Mutating a nanobody against a tautomerase-like protein

The target was a 4-oxalocrotonate tautomerase-like domain-containing protein from Gammaproteobacteria.

Target sequence: MPVIKIQHSGEPLANDTCSALQQQVTGLIHRVLGKAVPVTAVLISSQPNRQWSVGGDAITHHQSVLMEIYITSGTNSEDEKRLMISEAHSLLEARLGPLVEASYVVIQELAPTDWGYAGVTQEERRRRKAQT

Starting nanobody, numbered sequentially along the chain: QVQLQESGGGLVQPGGSLRLSCAASGFTSSILVMRWYRQAPGEEREFVAFIFVEYPYTNYADSVKGRFTISRDNGKNTLYLQMNSLKPEDTAVYFCVADTLRGLDSWGQGTQVTVSS

In silico complex, binder last:
């Protein structure tokens, strides 16, 4: 069920690089966080360097990245989240090239009542599963 | 450090079948995704199919859906591409690709498939 948003500084990725990154992130999310592949969404966008700053200065040499990982609260351990952040950073650096230190992987945990897919909350999906 | 070796290419008549194999060796536990690409002379390489290593999910390029099947032998680190109902436009060098935990991909040397009447 996770949604992953990746914003990077610089030019849009070539189609092949974009597809490979989306597939690799999907595989990593499954391996580390145990999430179902068919409902893992990965969105990639770019921002021109002049629209991205660190310490007040526009990015010039290396890329910066913001990766947001939305998951249901209480479904992953602290160790799993720590590993996910570390592995995601390494994957991003391999695909995007050197990253500035101010590159972020953010795990956003959402209450199961507050999000869902196909019009059904995660809480309702939990209740339906418990009734079987 | 993953090494890939393709095999199974050859000459086949239209409507025929071939099965490609890709043997993976080295640090294979790092592999997240395996893929087939193909490249015809003078053209850009083209995605064919992928499979996740730890989840039974596959997908295909539209041009091969229903004709090609990607699969994997979990115990032997071997990737397969079963190609049925082959057409002349399937003529290409086919590459096996493995994407790893650290984002580095490994490519095989390729195997030639020729579909000719």
């Amino acid at each position: 069920m996770p949604v992953i948003k990746i914003q990077h500084s610089g030019e849009p990725l070539a189609n092949d690089t974009c597809s490979a990154l989306q597939q690799q992130v999907t595989g990593l999310i499954h391996r580390v966080l145990g999430k179902a592949v068919p409902v893992t969404a990965v969105l990639i966008s770019s921002q021109p360097n002049r629209q991205w700053s660190v310490g007040g200065d526009a990015i010039t040499h290396h890329q910066s990245v913001l990766m947001e990982i939305y998951i249901t609260s209480g479904t992953n351990s602290e160790d799993e989240k720590r590993l996910m952040i570390s592995e995601a950073h390494s994957l991003l650096e391999a695909r995007l090239g050197p990253l500035v230190e101010a590159s972020y992987v953010v795990i956003q945990e959402l209450a199961p009542t507050d999000w869902g897919y196909a019009g059904v909350t995660q809480e309702e999906r939990r209740r339906r599963k418990a009734q079987t | 450090q993953v090494q890939l070796q393709e095999s199974g290419g050859g000459l086949v008549q239209p409507g025929g079948s071939l099965r490609l194999s890709c043997a993976a060796s080295g640090f294979t536990s790092s592999i997240l995704v395996m893929r087939w690409y193909r490249q015809a002379p003078g053209e850009e390489r083209e995605f064919v199919a992928f499979i996740f290593v730890e989840y039974p999910y596959t997908n295909y390029a539209d041009s091969v859906k229903g004709r090609f099947t990607i699969s994997r032998d979990n115990g032997k680190n071997t990737l397969y591409l079963q190609m049925n109902s082959l057409k002349p436009e399937d003529t290409a060098v086919y590459f096996c690709v493995a994407d790893t935990l650290r984002g580095l991909d490994s490519w095989g040397q390729g195997t030639q498939v020729t579909v000719s009447s």

All structures and effects on binding were computed predictions, not measurements.

Following Phe52Trp and Glu54Asp, the nanobody was predicted to bind far less tightly. In CDR2, Phe52 had rested against the target's Thr26, Gly27 and Val37, while Glu54 made a backbone hydrogen bond with target His30 and a salt bridge with target Arg31. The mutant could not be placed reliably. A larger ring may have crowded the helix surface, but the two mutations were not separated.

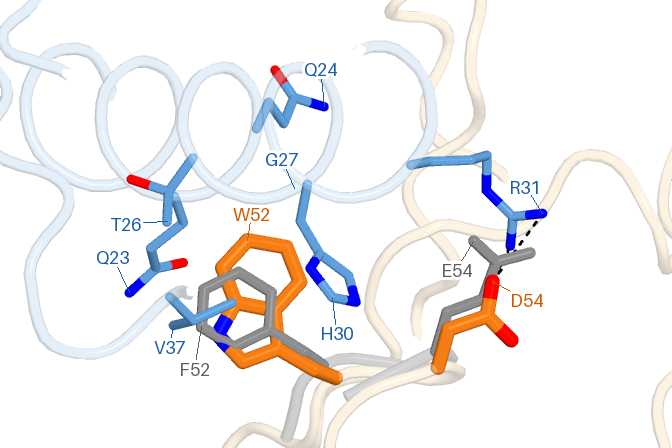
Phe52Trp and Glu54Asp near target Thr26, Gly27, His30, Arg31 and Val37, with old side chains gray, new ones orange and target residues blue. Here and below, any dashes link polar atoms that lie close in one sampled model; the discussion ignores those that don't recur across predictions.

What Leu32Phe and Arg102Ser did to predicted binding was weaken it greatly. Leu32, in CDR1, had lain against the target's Leu28 and Arg31. Arg102, in CDR3, had paired with target Glu87 and hydrogen-bonded to target Ser90. No dependable binding geometry emerged, so added bulk at 32 and lost charge at 102 were both possible causes. The starting design remained the running best.

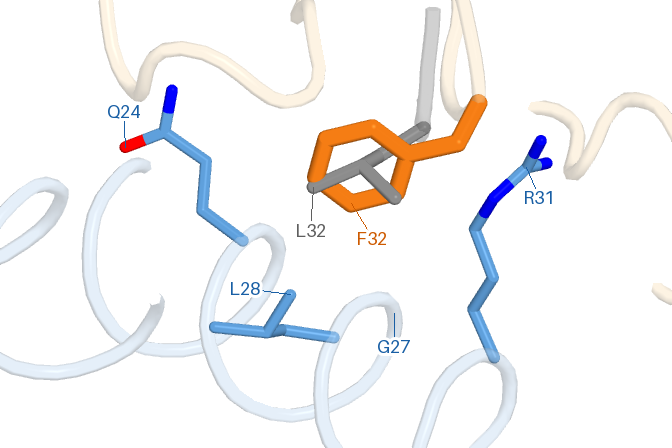
Leu32Phe beside target Gln24, Gly27, Leu28 and Arg31.

The computed outcome of Asp99Ile was a more stable complex. This CDR3 aspartate had touched the target's Gln24 and formed a salt bridge with its Arg95. Isoleucine gave up the bridge but packed against target Ala20, Gln23 and Gln24, and binder Arg35 gained a hydrogen bond to target Ser19. Covering this helix face with hydrocarbon was apparently worth more than an ion pair, which carries the cost of stripping water from its charges. The mutant became the running best.

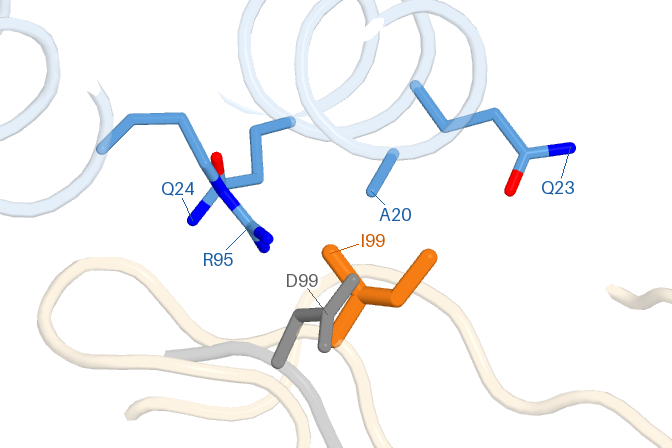
Asp99Ile among target Ala20, Gln23, Gln24 and Arg95.

Tyr55His was predicted to be a setback. The CDR2 tyrosine had lain across the target's His30, Ala36, Val37 and Pro38. Histidine kept all but Ala36, and binder Arg45 gained a salt bridge to target Asp16. These modest shifts did not explain the decline, and tyrosine stayed.

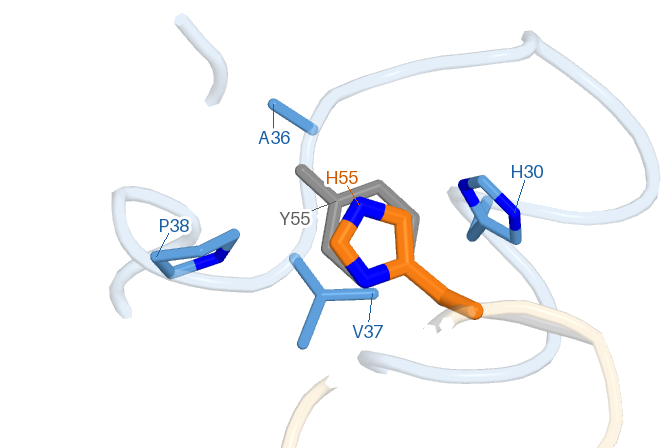
Tyr55His against target His30, Ala36, Val37 and Pro38.

Between the running best and the mutant with Ser29Pro and Tyr57Phe, neither was clearly the better predicted binder. Proline in CDR1 preserved serine's backbone hydrogen bond to target Arg31, and phenylalanine in CDR2 met target Val37 and Pro38 as tyrosine had. Binder Phe50 slipped off target Gln23. Both hydroxyls seemed dispensable, but the mutations were not carried forward.

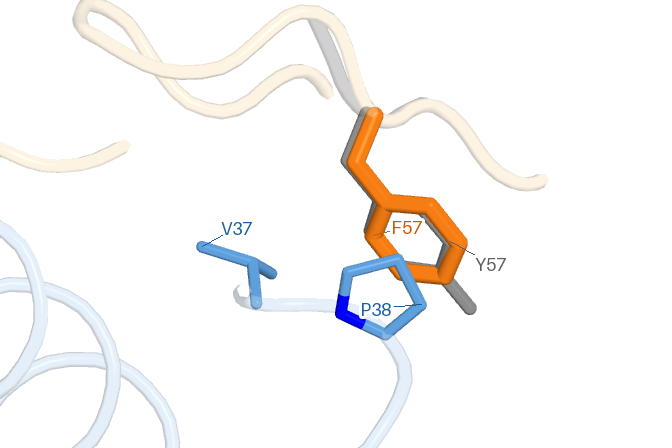
Tyr57Phe next to target Val37 and Pro38.

Weaker binding was computed for Phe50Met. The phenylalanine, in CDR2, had packed against the target's Gln23, which methionine only grazed. A flat, rigid ring probably offered the glutamine a better surface than a flexible chain did, and it was retained.

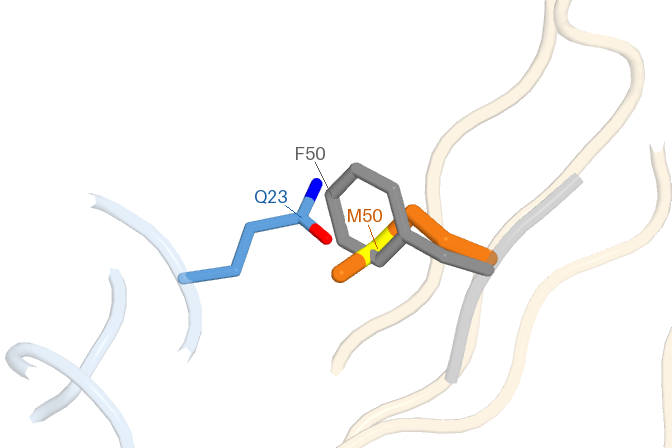
Phe50Met beside target Gln23.

With Arg102Lys, the nanobody was expected to bind about as tightly as the running best. Lysine kept the positive charge but scarcely reached target Glu87, arginine's salt-bridge partner. That ion pair therefore seemed to contribute little, although arginine was left in place.

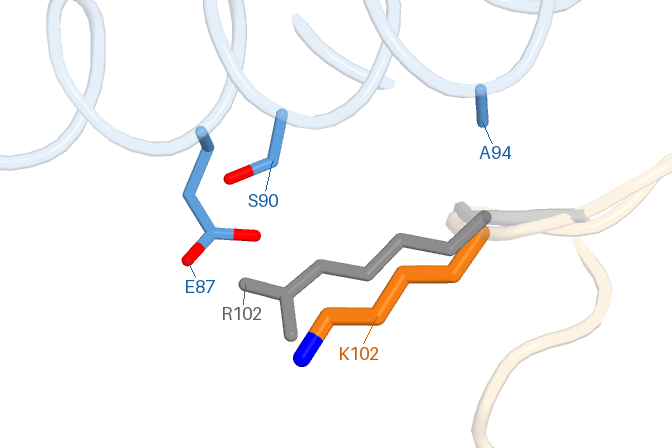
Arg102Lys near target Glu87, Ser90 and Ala94.

Together, Ile99Leu and Leu101Ile strengthened predicted binding. Leu99 kept the packing on target Ala20 and Gln24 but released Gln23. Position 101, also in CDR3, exchanged packing on target Leu28 for glancing contact with Leu28, Arg31, Glu87 and Leu91. The visible gains lay elsewhere, as target Asp16 acquired a salt bridge from binder Arg35 and a hydrogen bond from framework Tyr37. The altered branching may have let the nanobody settle differently along the helix. Neither mutation could be credited alone, and both entered the running best.

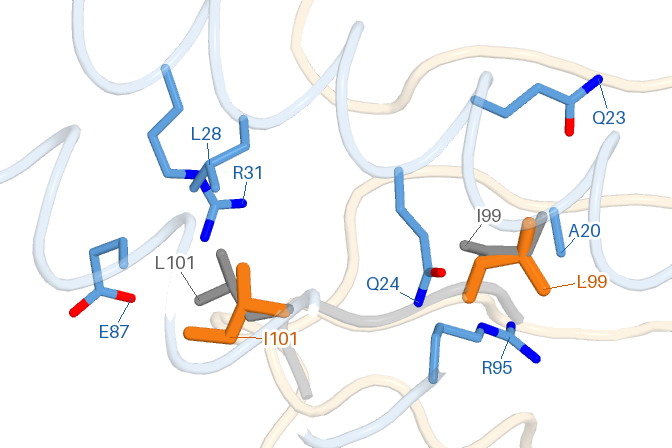
Ile99Leu and Leu101Ile near target Ala20, Gln24, Leu28 and Glu87.

Phe50Ile destabilized the modelled complex and was dropped. Isoleucine still packed against target Gln23, but binder Arg35 and Tyr37 lost their bonds to target Asp16, and Arg35 also let go of target Ser19. As with methionine, hydrophobicity was not enough. The ring may have helped position the neighboring polar contacts.

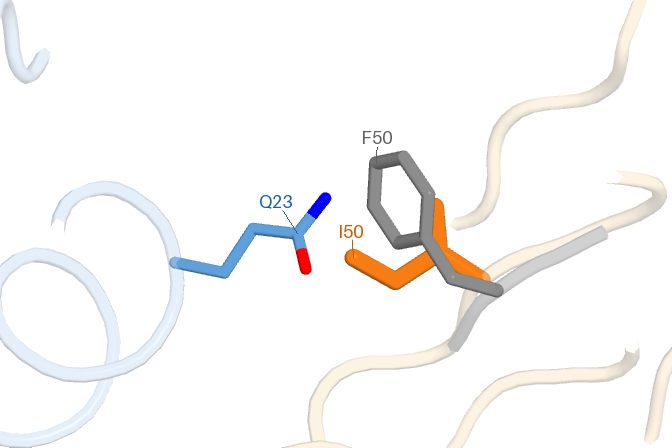
Phe50Ile facing target Gln23.

Tyr55Ala was likely a wash for binding, and was not adopted. Alanine kept contact with target His30 but abandoned Ala36, Val37 and Pro38, while binder Arg35 came to rest on target Ala20. Packing from this position onto the target's loop thus appeared optional. The contacts did not reveal why alanine was tolerated when histidine was not.

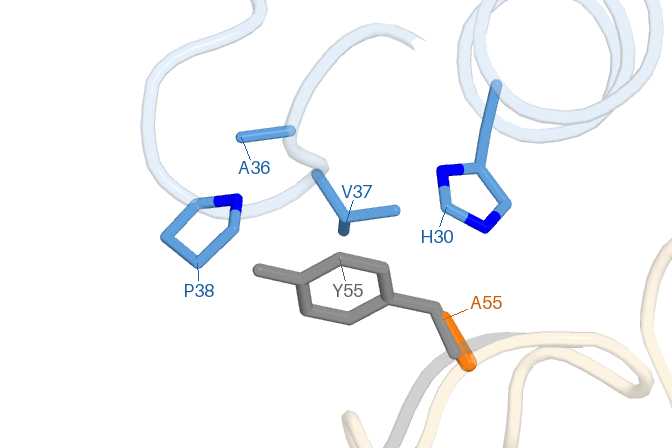
Tyr55Ala near target His30, Ala36, Val37 and Pro38.

Compared with the mutant carrying Leu32Phe and Tyr55Ser, the running best was by far the better predicted binder. Leu32 had by then fitted against the target's Gln24, Gly27, Leu28 and Arg31, whereas phenylalanine met only Leu28 and Arg31. Ser55 merely brushed target Val37, and binder Glu54 lost its backbone hydrogen bond to target His30. Since alanine had been tolerated at 55 and both Phe32 mutants fared badly, the ring at 32 was the likelier cause, though it was never tested alone.

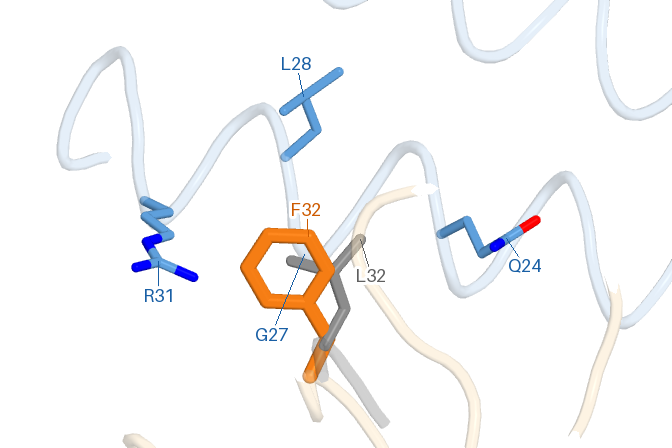
Leu32Phe opposite target Gln24, Gly27, Leu28 and Arg31.

Essentially unaltered binding was computed for Ile31Arg. This CDR1 position hydrogen-bonded to the target's Arg31 through its backbone both before and after the mutation. A main-chain bond can survive a very different side chain, which probably explained the tolerance. Isoleucine was kept.

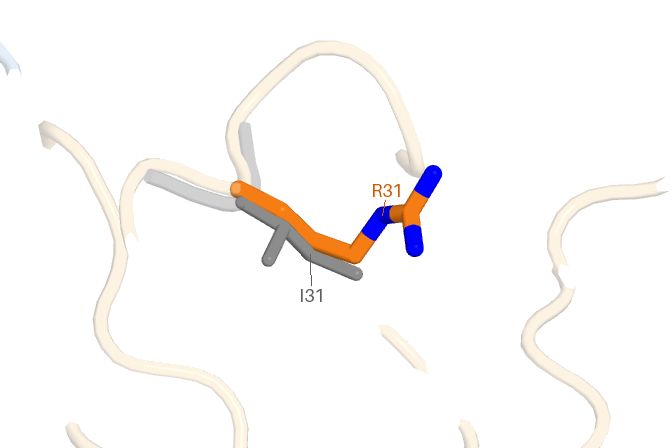
Ile31Arg, with no target residue close enough to be drawn.

Following Glu54Asp and Thr58Ser, the nanobody was predicted to bind more tightly. Aspartate retained the backbone hydrogen bond to target His30 and the salt bridge to target Arg31, though it no longer packed on that arginine. Position 58, in CDR2, made no lasting target contact with either side chain. Binder Arg35 and Tyr37 gained packing on target Ala20 and Asp16 respectively, while binder Tyr57 left the target's loop. A shorter acid may have formed the ion pair with less loss of freedom, but its effect was not isolated. The pair joined the running best, which also cast suspicion on Trp52 in the first mutant.

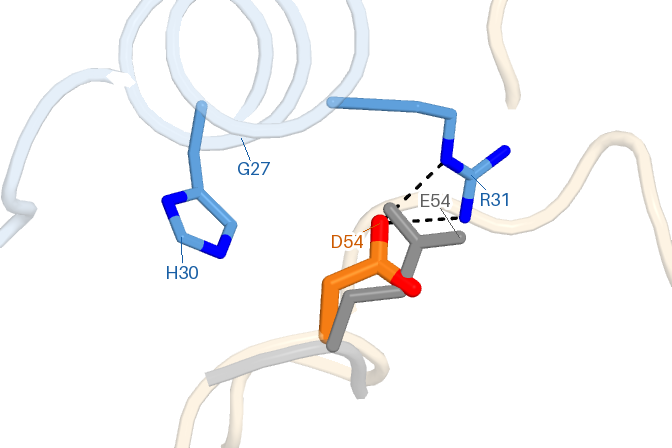
Glu54Asp beside target Gly27, His30 and Arg31.

Val33Thr and Arg35Asn left predicted binding much as it was. In CDR1, threonine added a hydrogen bond to valine's packing on target Gln23. Asparagine kept arginine's hydrogen bond to that glutamine but lost the contacts with target Asp16, Ser19 and Ala20. Binder Tyr37 also left Asp16, while binder Tyr57 returned to target Val37 and Pro38. Gains and losses may have cancelled, and the running best stood.

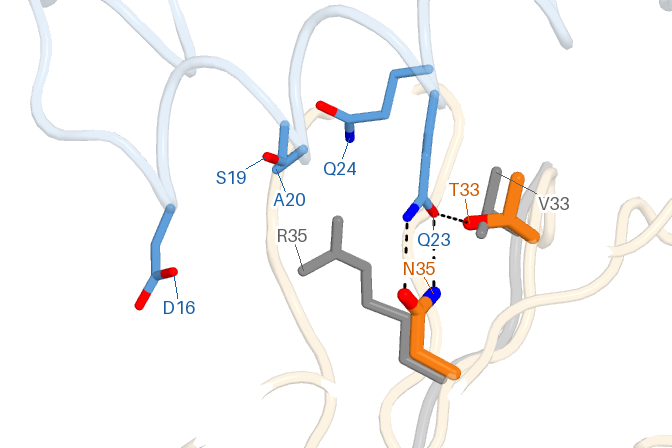
Val33Thr and Arg35Asn near target Asp16, Ser19, Ala20 and Gln23.

The computed outcome of Leu99Asp and Ile101Leu, which restored both starting residues, was a far less stable complex. Asp99 regained the salt bridge with target Arg95 but lost target Ala20, and Leu101 only skimmed target Glu87, on which isoleucine had come to pack. Binder Arg35 broke from target Asp16 and Ser19 and sat near the like charge of Arg95. The result agreed with the earlier preference for hydrocarbon at 99, although position 101 may have contributed. Both mutations were discarded.

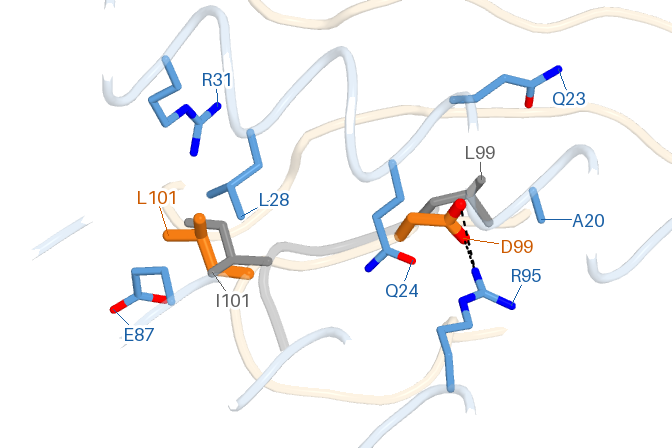
Leu99Asp and Ile101Leu near target Ala20, Gln24, Glu87 and Arg95.

Asp54Thr was a predicted setback. Threonine made only faint contact with target His30, losing both the backbone hydrogen bond there and the salt bridge with target Arg31. Glutamate and aspartate had each sustained these interactions, so a carboxylate appeared to anchor this part of CDR2.

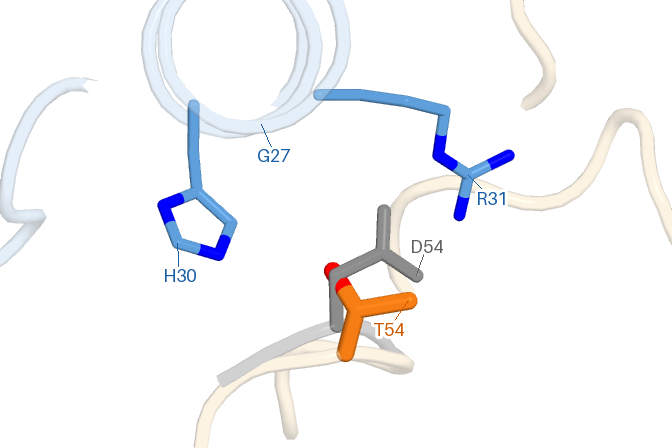
Asp54Thr near target Gly27, His30 and Arg31.

The overall best design differed from the start by Glu54Asp, Thr58Ser, Asp99Leu and Leu101Ile. Its interface was modelled with confidence, and its predicted binding was far better than that of the starting nanobody.

Final sequence: QVQLQESGGGLVQPGGSLRLSCAASGFTSSILVMRWYRQAPGEEREFVAFIFVDYPYSNYADSVKGRFTISRDNGKNTLYLQMNSLKPEDTAVYFCVALTIRGLDSWGQGTQVTVSS

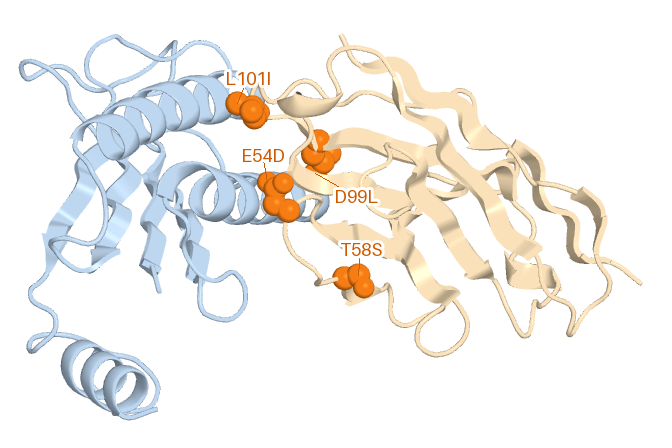
The final complex, with the target pale blue, the binder pale orange and the side chains that differ from the start as orange spheres.

Overall, the predictions favored a nanobody that covered the target's helix from Asp16 to Arg31. They preferred a branched hydrophobic residue at binder position 99 against target Ala20 and Gln24, with leucine there and isoleucine at 101 the best pairing tried. They also favored phenylalanine at 50 against target Gln23 and an acid at 54 facing target Arg31. Leu32 and Phe52 lay close against the helix near target Gly27, and every mutant that enlarged either fared badly, albeit alongside another mutation.

The predictions were more forgiving at binder positions 29, 31 and 57, and accepted lysine at 102, alanine at 55, and threonine with asparagine at 33 and 35. They argued against histidine at 55, methionine or isoleucine at 50, a neutral threonine at 54, and an aspartate at 99, even though it formed a salt bridge with target Arg95.